# Editing a nanobody against a Chitinophaga regulator

The target is a helix-turn-helix transcriptional regulator from Chitinophaga.

Target sequence: MKINYSSTLSWLRKRKCYTQQQVADYVHVSRPTYVSWEQNTGDLPLSKMVLLAQLYELSLTQFVNLILAENDIHPAEQAQGEILLMNISKDIAQIKELLSNASQTPPTIE

Starting nanobody, numbered sequentially along the chain: QVQLQESGGGLVQPGGSLRLSCAASGTIRLEYLAGWYRQAPGKERELVASILFDDSTEYAESVEGRFTISRDNVKNTLYLQMNSLKPEDTAMYYCRDWRDDSWGQGTQVTVSS

A model of the two together, with the target as the first chain:
Amino acid sequence: MKINYSSTLSWLRKRKCYTQQQVADYVHVSRPTYVSWEQNTGDLPLSKMVLLAQLYELSLTQFVNLILAENDIHPAEQAQGEILLMNISKDIAQIKELLSNASQTPPTIE
Amino acid sequence: QVQLQESGGGLVQPGGSLRLSCAASGTIRLEYLAGWYRQAPGKERELVASILFDDSTEYAESVEGRFTISRDNVKNTLYLQMNSLKPEDTAMYYCRDWRDDSWGQGTQVTVSS
Repeated sequence: MKINYSSTLSWLRKRKCYTQQQVADYVHVSRPTYVSWEQNTGDLPLSKMVLLAQLYELSLTQFVNLILAENDIHPAEQAQGEILLMNISKDIAQIKELLSNASQTPPTIE
Repeated sequence: QVQLQESGGGLVQPGGSLRLSCAASGTIRLEYLAGWYRQAPGKERELVASILFDDSTEYAESVEGRFTISRDNVKNTLYLQMNSLKPEDTAMYYCRDWRDDSWGQGTQVTVSS
């Protein structure tokens, strides 16, 4: 296992002043399972990433980009959309696609 | 060792303004998720404002409309513009990067007539 979540999860939880138990309850896992994510010893499922993003009032793209940055992956602006499509289930990418398709225009004036 | 250096605090009258700065060095990257916290005497630290890589911001209810967080990614510096200061804003102010689990010295803000 090689994806780290601890800084992202701990910061966001402490920002809202939630306990680990409160977050575990929200995402419907046991406290030990949640703690394993904060300790980088367990895998965080995509379905739970969706719930965590909702809990912290972030888009899934914002949430995933923090995890990528924690793991020293620094996507360019355009690559954020590509990473979302490649690393997140197709269902979540539909939301990003809907938003981006609202502006079907080529690169414009600088 | 990685360091965050807060500055810009001081004594100010109610209704006044201050601009806090936080300079980061080493491997700290304020460009992803960073924020300002404060701690009043006898109270726990609380989040005041945070800013994400896409410039979206979040504010505590008690400061919304009066404080503005910003950053300069070239200088690796985080700012907090504090307007319409009230005595209840008196506290030691700290900046933090989301990956750093340590606190700096802070900068004192005192709002008193």

Every structure and binding outcome here is a computer prediction, not a measurement.

## The CDR2 and CDR3 loops

What happens with F53P+W98H, when the binder's Phe53 in CDR2 rests on target Gln62 and Asn65, and its Trp98 in CDR3 covers Ser7, Thr8, Trp11, Leu66, Ala69 and Glu70? The variant is predicted to bind far better and becomes the running best. Pro53 packs against target Leu66, while His98 keeps Thr8 and Trp11 and forms backbone hydrogen bonds with Ser7 and Leu66. A smaller, polar ring may suit this site, but the two edits cannot be judged apart.

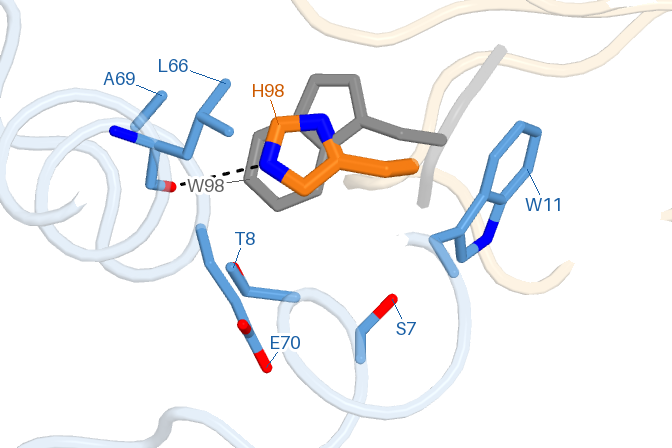
W98H beside target Ser7, Thr8, Trp11, Leu66, Ala69 and Glu70, with the old side chain gray, the new one orange and the target blue. Only one of the repeated predictions is pictured each time, with dashes for its possible hydrogen bonds; some don't hold up in repeat predictions, and the text doesn't count them.

How does S56D+R96M fare, given that Ser56 in CDR2 hydrogen-bonds to target Arg15 and Arg96 in CDR3 lies against target Trp11? The pair is predicted to be beneficial and is carried forward. Asp56 keeps a backbone hydrogen bond to Arg15, and Met96 still packs on Trp11. Both edits make the binder less positive near a basic stretch of the target, which may help.

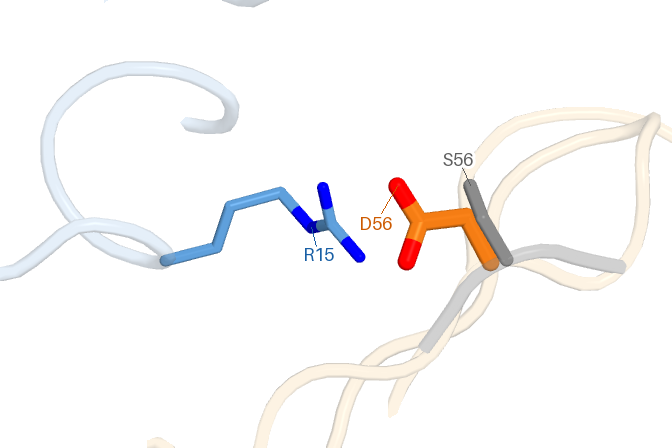
S56D beside target Arg15.

Binder Leu52 in CDR2 now leans on target Arg15, while His98 touches Thr8 and Trp11 and hydrogen-bonds to the Leu66 backbone. What does L52Y+H98E do? It is computed to be highly unfavorable, and the running best stands. No reliable pose emerges. Tyrosine may be too large, or glutamate may sit badly near target Glu70.

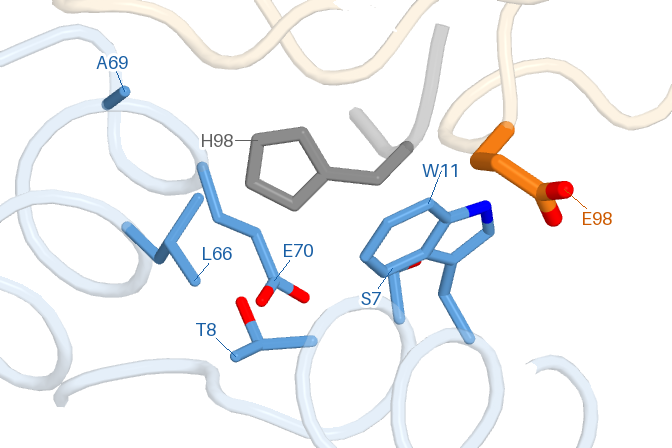
H98E with target Ser7, Thr8, Trp11, Leu66, Ala69 and Glu70.

And T57S+M96I, where the binder's Thr57 grazes target Arg15 and Met96 packs against Trp11? This variant is predicted to be neutral and is not kept. Both replacements make the same contacts as before, suggesting that either hydrophobic side chain can serve at 96.

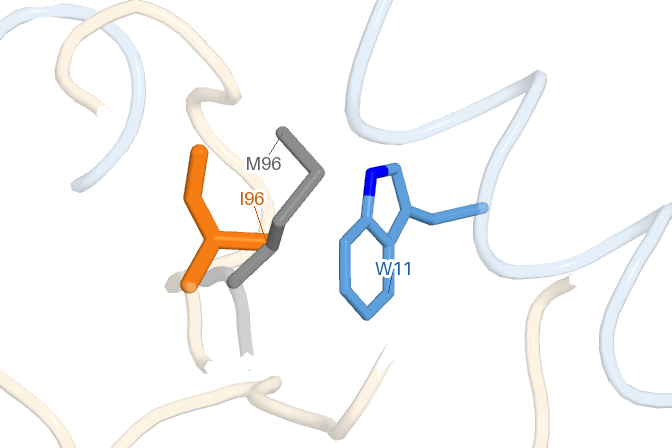
M96I beside target Trp11.

## Across the three loops

Ala34, in the binder's CDR1, only brushes target Trp11. What does A34S change? By the model, the variant is far less likely to bind, so it is dropped. Ser34 brushes Trp11 too, and the contacts do not explain the loss. Perhaps a hydroxyl is unwelcome in a sheltered position.

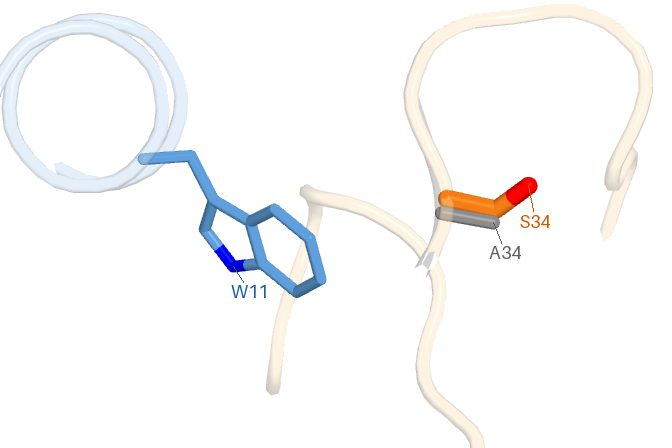
A34S beside target Trp11.

What of I51W+H98T, which replaces a CDR2 isoleucine with no lasting target contact and the histidine that meets target Thr8, Trp11 and Leu66? The combination is predicted to be severely damaging and is set aside. The model cannot place the binder with confidence. Tryptophan might distort the base of CDR2, or threonine might fall short of the Leu66 backbone.

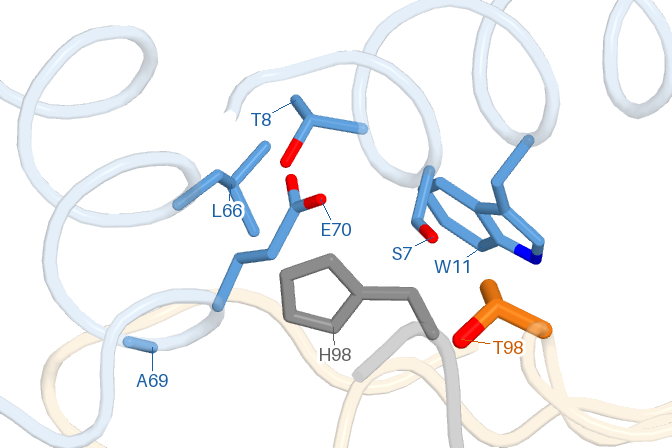
H98T with target Ser7, Thr8, Trp11, Leu66, Ala69 and Glu70.

In the binder's CDR1, Arg29 packs against target His74 and forms a salt bridge with Glu77, while Tyr32 rests on Ala69 and His74 and hydrogen-bonds to the latter. Where does R29D+Y32W lead? To a variant predicted to bind far worse, which is discarded. It has no dependable pose. Aspartate could repel Glu77, and tryptophan lacks tyrosine's hydroxyl, so either may be responsible.

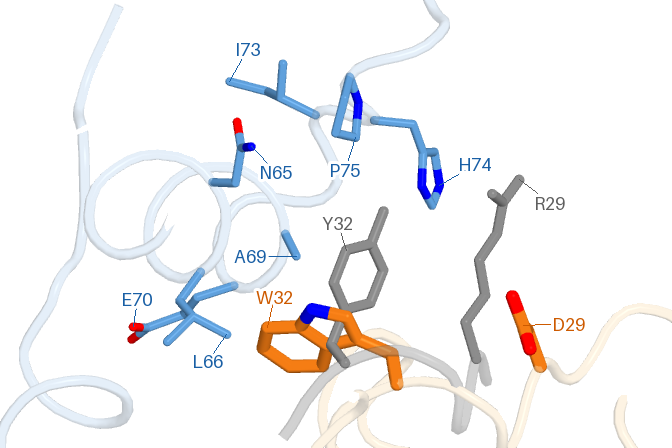
R29D+Y32W near target Ala69, Glu70 and His74.

Binder Glu58, in CDR2, lies along target Arg15 and Lys16 and forms a salt bridge with the lysine. How does E58I turn out? The edit is predicted to be strongly deleterious and goes no further. With no convincing pose to inspect, we can only infer that a branched, oily side chain suits this charged patch poorly.

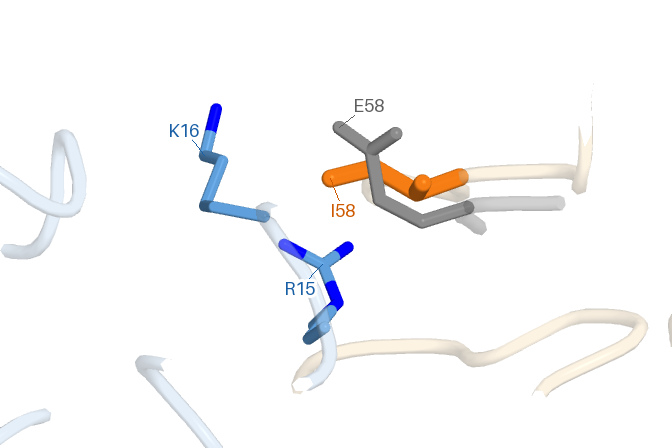
E58I beside target Arg15 and Lys16.

## The CDR3 and CDR1 side

What does R99K do in CDR3, where Arg99 packs against target Ala69 and Glu70 and forms a salt bridge with Asp72? It is computed to be favorable and joins the running best. Lys99 keeps the salt bridge, packs against Glu70 and Asp72, and makes a backbone hydrogen bond with target Ser7. The slimmer cation may fit this acidic edge more easily.

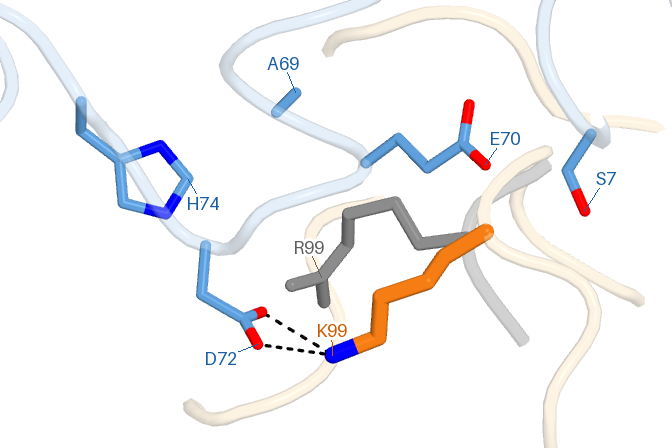
R99K with target Ser7, Ala69, Glu70, Asp72 and His74.

How about R29H+H98Q, altering the arginine that meets target His74 and Glu77 and the histidine that meets Thr8, Trp11 and Leu66? The model finds this variant less likely to bind, and it is left behind. Gln98 hydrogen-bonds to target Ser7, Thr8 and the Leu66 backbone, but His29 holds no stable contact, and binder Tyr32 loses its hydrogen bond to His74. That points toward CDR1, although the edits are not separated.

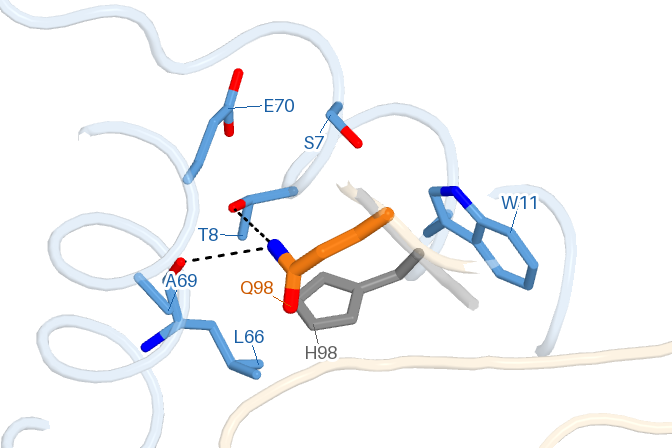
H98Q with target Ser7, Thr8, Trp11, Leu66, Ala69 and Glu70.

Binder Leu33 in CDR1 sits against target Trp11 and Leu12, while Asp101 in CDR3 has no persistent contact. What comes of L33I+D101S? The pair is predicted to be advantageous and is adopted. Ile33 touches Trp11 and Leu66, and binder Asp97 gains a backbone hydrogen bond with Trp11, though His98 loses some packing. Isoleucine may fit better between the helices, but Ser101, which likewise stays off the target, could act indirectly.

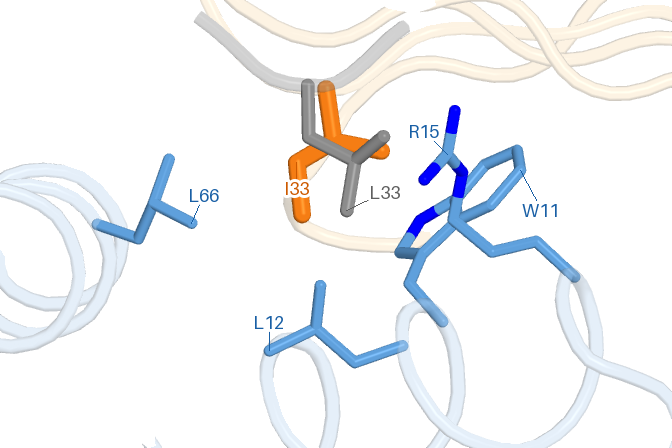
L33I among target Trp11, Leu12, Arg15 and Leu66.

What follows from G35I, at a CDR1 glycine that scarcely reaches target Trp11? The edit is computed to be very unfavorable and is rejected. No trustworthy pose is found. A likely reason is that the absent side chain leaves room for Trp11, and isoleucine fills that space.

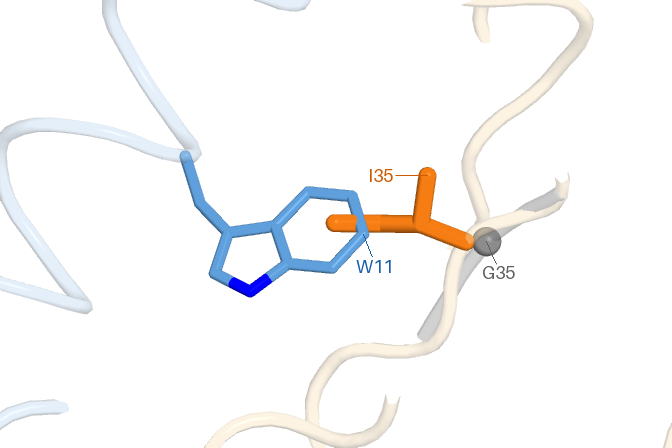
G35I beside target Trp11, with the variant overlaid on the earlier design's pose.

## The CDR2 face and the CDR1 edge

Binder Leu52 now packs against target Leu12 and Arg15, and Asp56 holds Arg15 through a backbone hydrogen bond and a salt bridge. What is the effect of L52E+D56V? Predicted binding is much worse, so the running best remains. The pose becomes uncertain. Putting a charge against Leu12 and removing one beside Arg15 could each be costly.

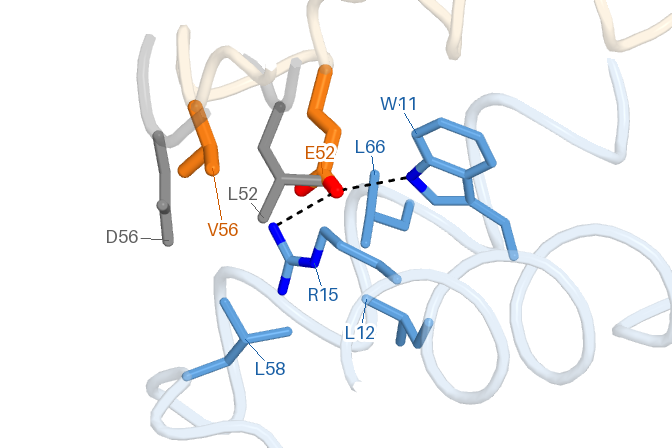
L52E+D56V with target Trp11, Leu12, Arg15, Leu58 and Leu66.

Binder Glu58 still pairs with target Lys16 and lies along Arg15, and Asp100 in CDR3 hydrogen-bonds to Ser7 and Trp11. How does E58S+D100G compare? It is predicted to be tolerated, with no real gain, and is not retained. Ser58 hydrogen-bonds to the Arg15 backbone, and Gly100 merely skims Ser7. The Lys16 salt bridge thus seems replaceable, suggesting that isoleucine's trouble at 58 was its shape or lack of polarity.

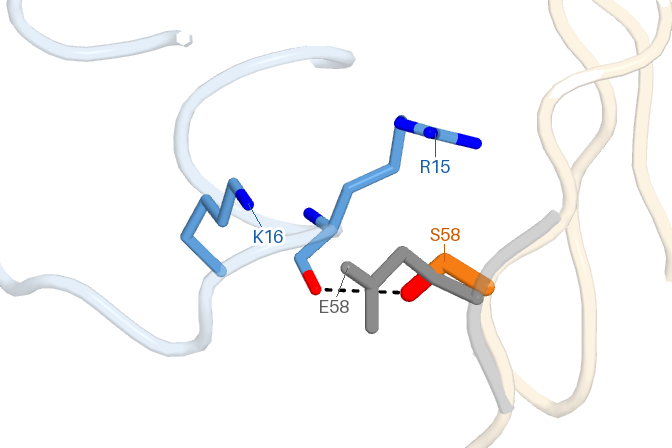
E58S beside target Arg15 and Lys16.

What does Y32I do to the binder tyrosine that covers target Ala69 and hydrogen-bonds to His74? The edit is predicted to be sharply deleterious and is abandoned. Ile32 reaches only Ala69, and binder Arg29 loses its packing on His74 and its salt bridge to Glu77. The tyrosine appears to steady this whole corner.

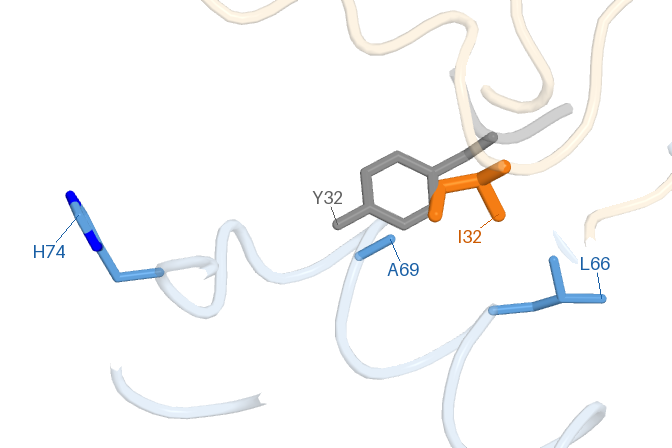
Y32I with target Leu66, Ala69 and His74.

And R29K+Y32F, when both original residues pack against and hydrogen-bond to target His74, with Arg29 also reaching Glu77 and Tyr32 Ala69? This variant is predicted to bind worse and is passed over. Lys29 makes no lasting contact, and Phe32 keeps only Ala69. A positive charge and a ring seem insufficient, so the guanidinium, the hydroxyl or both probably matter.

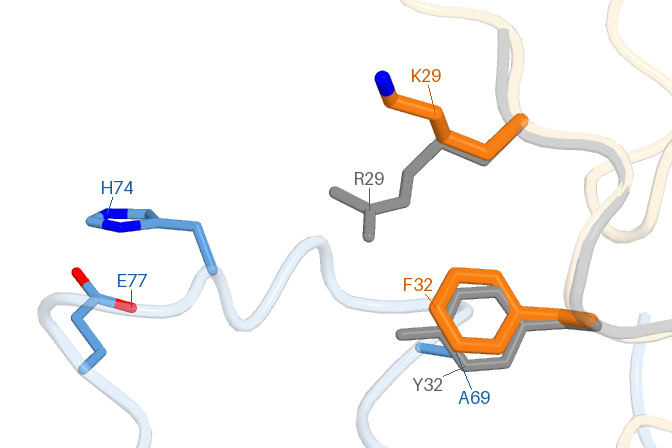
R29K+Y32F with target Ala69, His74 and Glu77.

In the binder's CDR2, Ser50 touches target Trp11 and hydrogen-bonds to Arg15, while Asp54 hydrogen-bonds to Gln62. What happens with S50Y+D54H? By the model, binding is far less likely, and the running best is unchanged. No credible pose forms. Tyrosine may crowd Trp11 and Arg15, though the edit at 54 could also contribute.

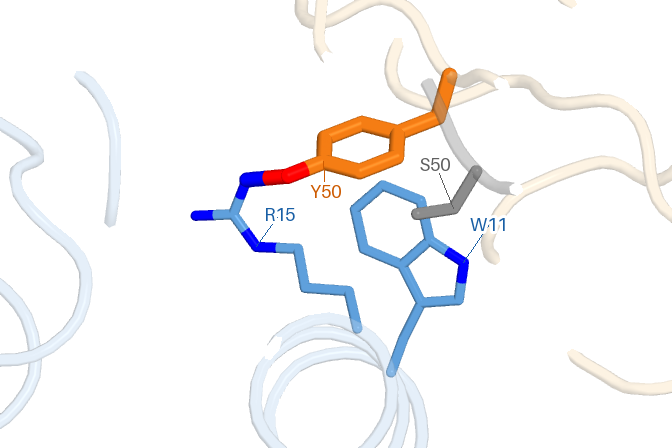
S50Y beside target Trp11 and Arg15.

## What this target asks of a binder

The best design overall carries L33I+F53P+S56D+R96M+W98H+R99K+D101S and is predicted to bind far better than the start, with a confidently modelled interface.

Its sequence: QVQLQESGGGLVQPGGSLRLSCAASGTIRLEYIAGWYRQAPGKERELVASILPDDDTEYAESVEGRFTISRDNVKNTLYLQMNSLKPEDTAMYYCMDHKDSSWGQGTQVTVSS

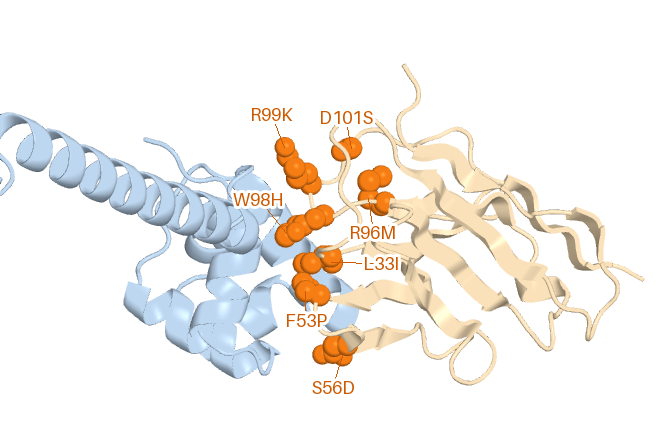
The final complex, with the target pale blue, the binder pale orange and the side chains that differ from the start as orange spheres.

The predictions favor a hydrophobic cradle for target Trp11, built from binder Ile33, framework Tyr37 and Leu47, and methionine or isoleucine at 96. Small residues line it: Ala34, Gly35 and Ser50. Nearby, binder Leu52 covers target Leu12, while Pro53 and the compact, polar His98 meet Leu66.

Around this core, they favor complementary charge. Binder Asp56 and a polar residue at 58 face target Arg15 and Lys16, Lys99 pairs with Asp72, and Arg29 pairs with Glu77. Binder Tyr32 supplies a ring and a hydroxyl for target His74.

The clearest things to avoid are bulk at binder position 35, a hydroxyl at 34, and isoleucine at 32 or 58. The predictions also discourage replacing Arg29, Leu52 or His98, or enlarging Ser50 or Ile51, though that evidence comes only from paired edits.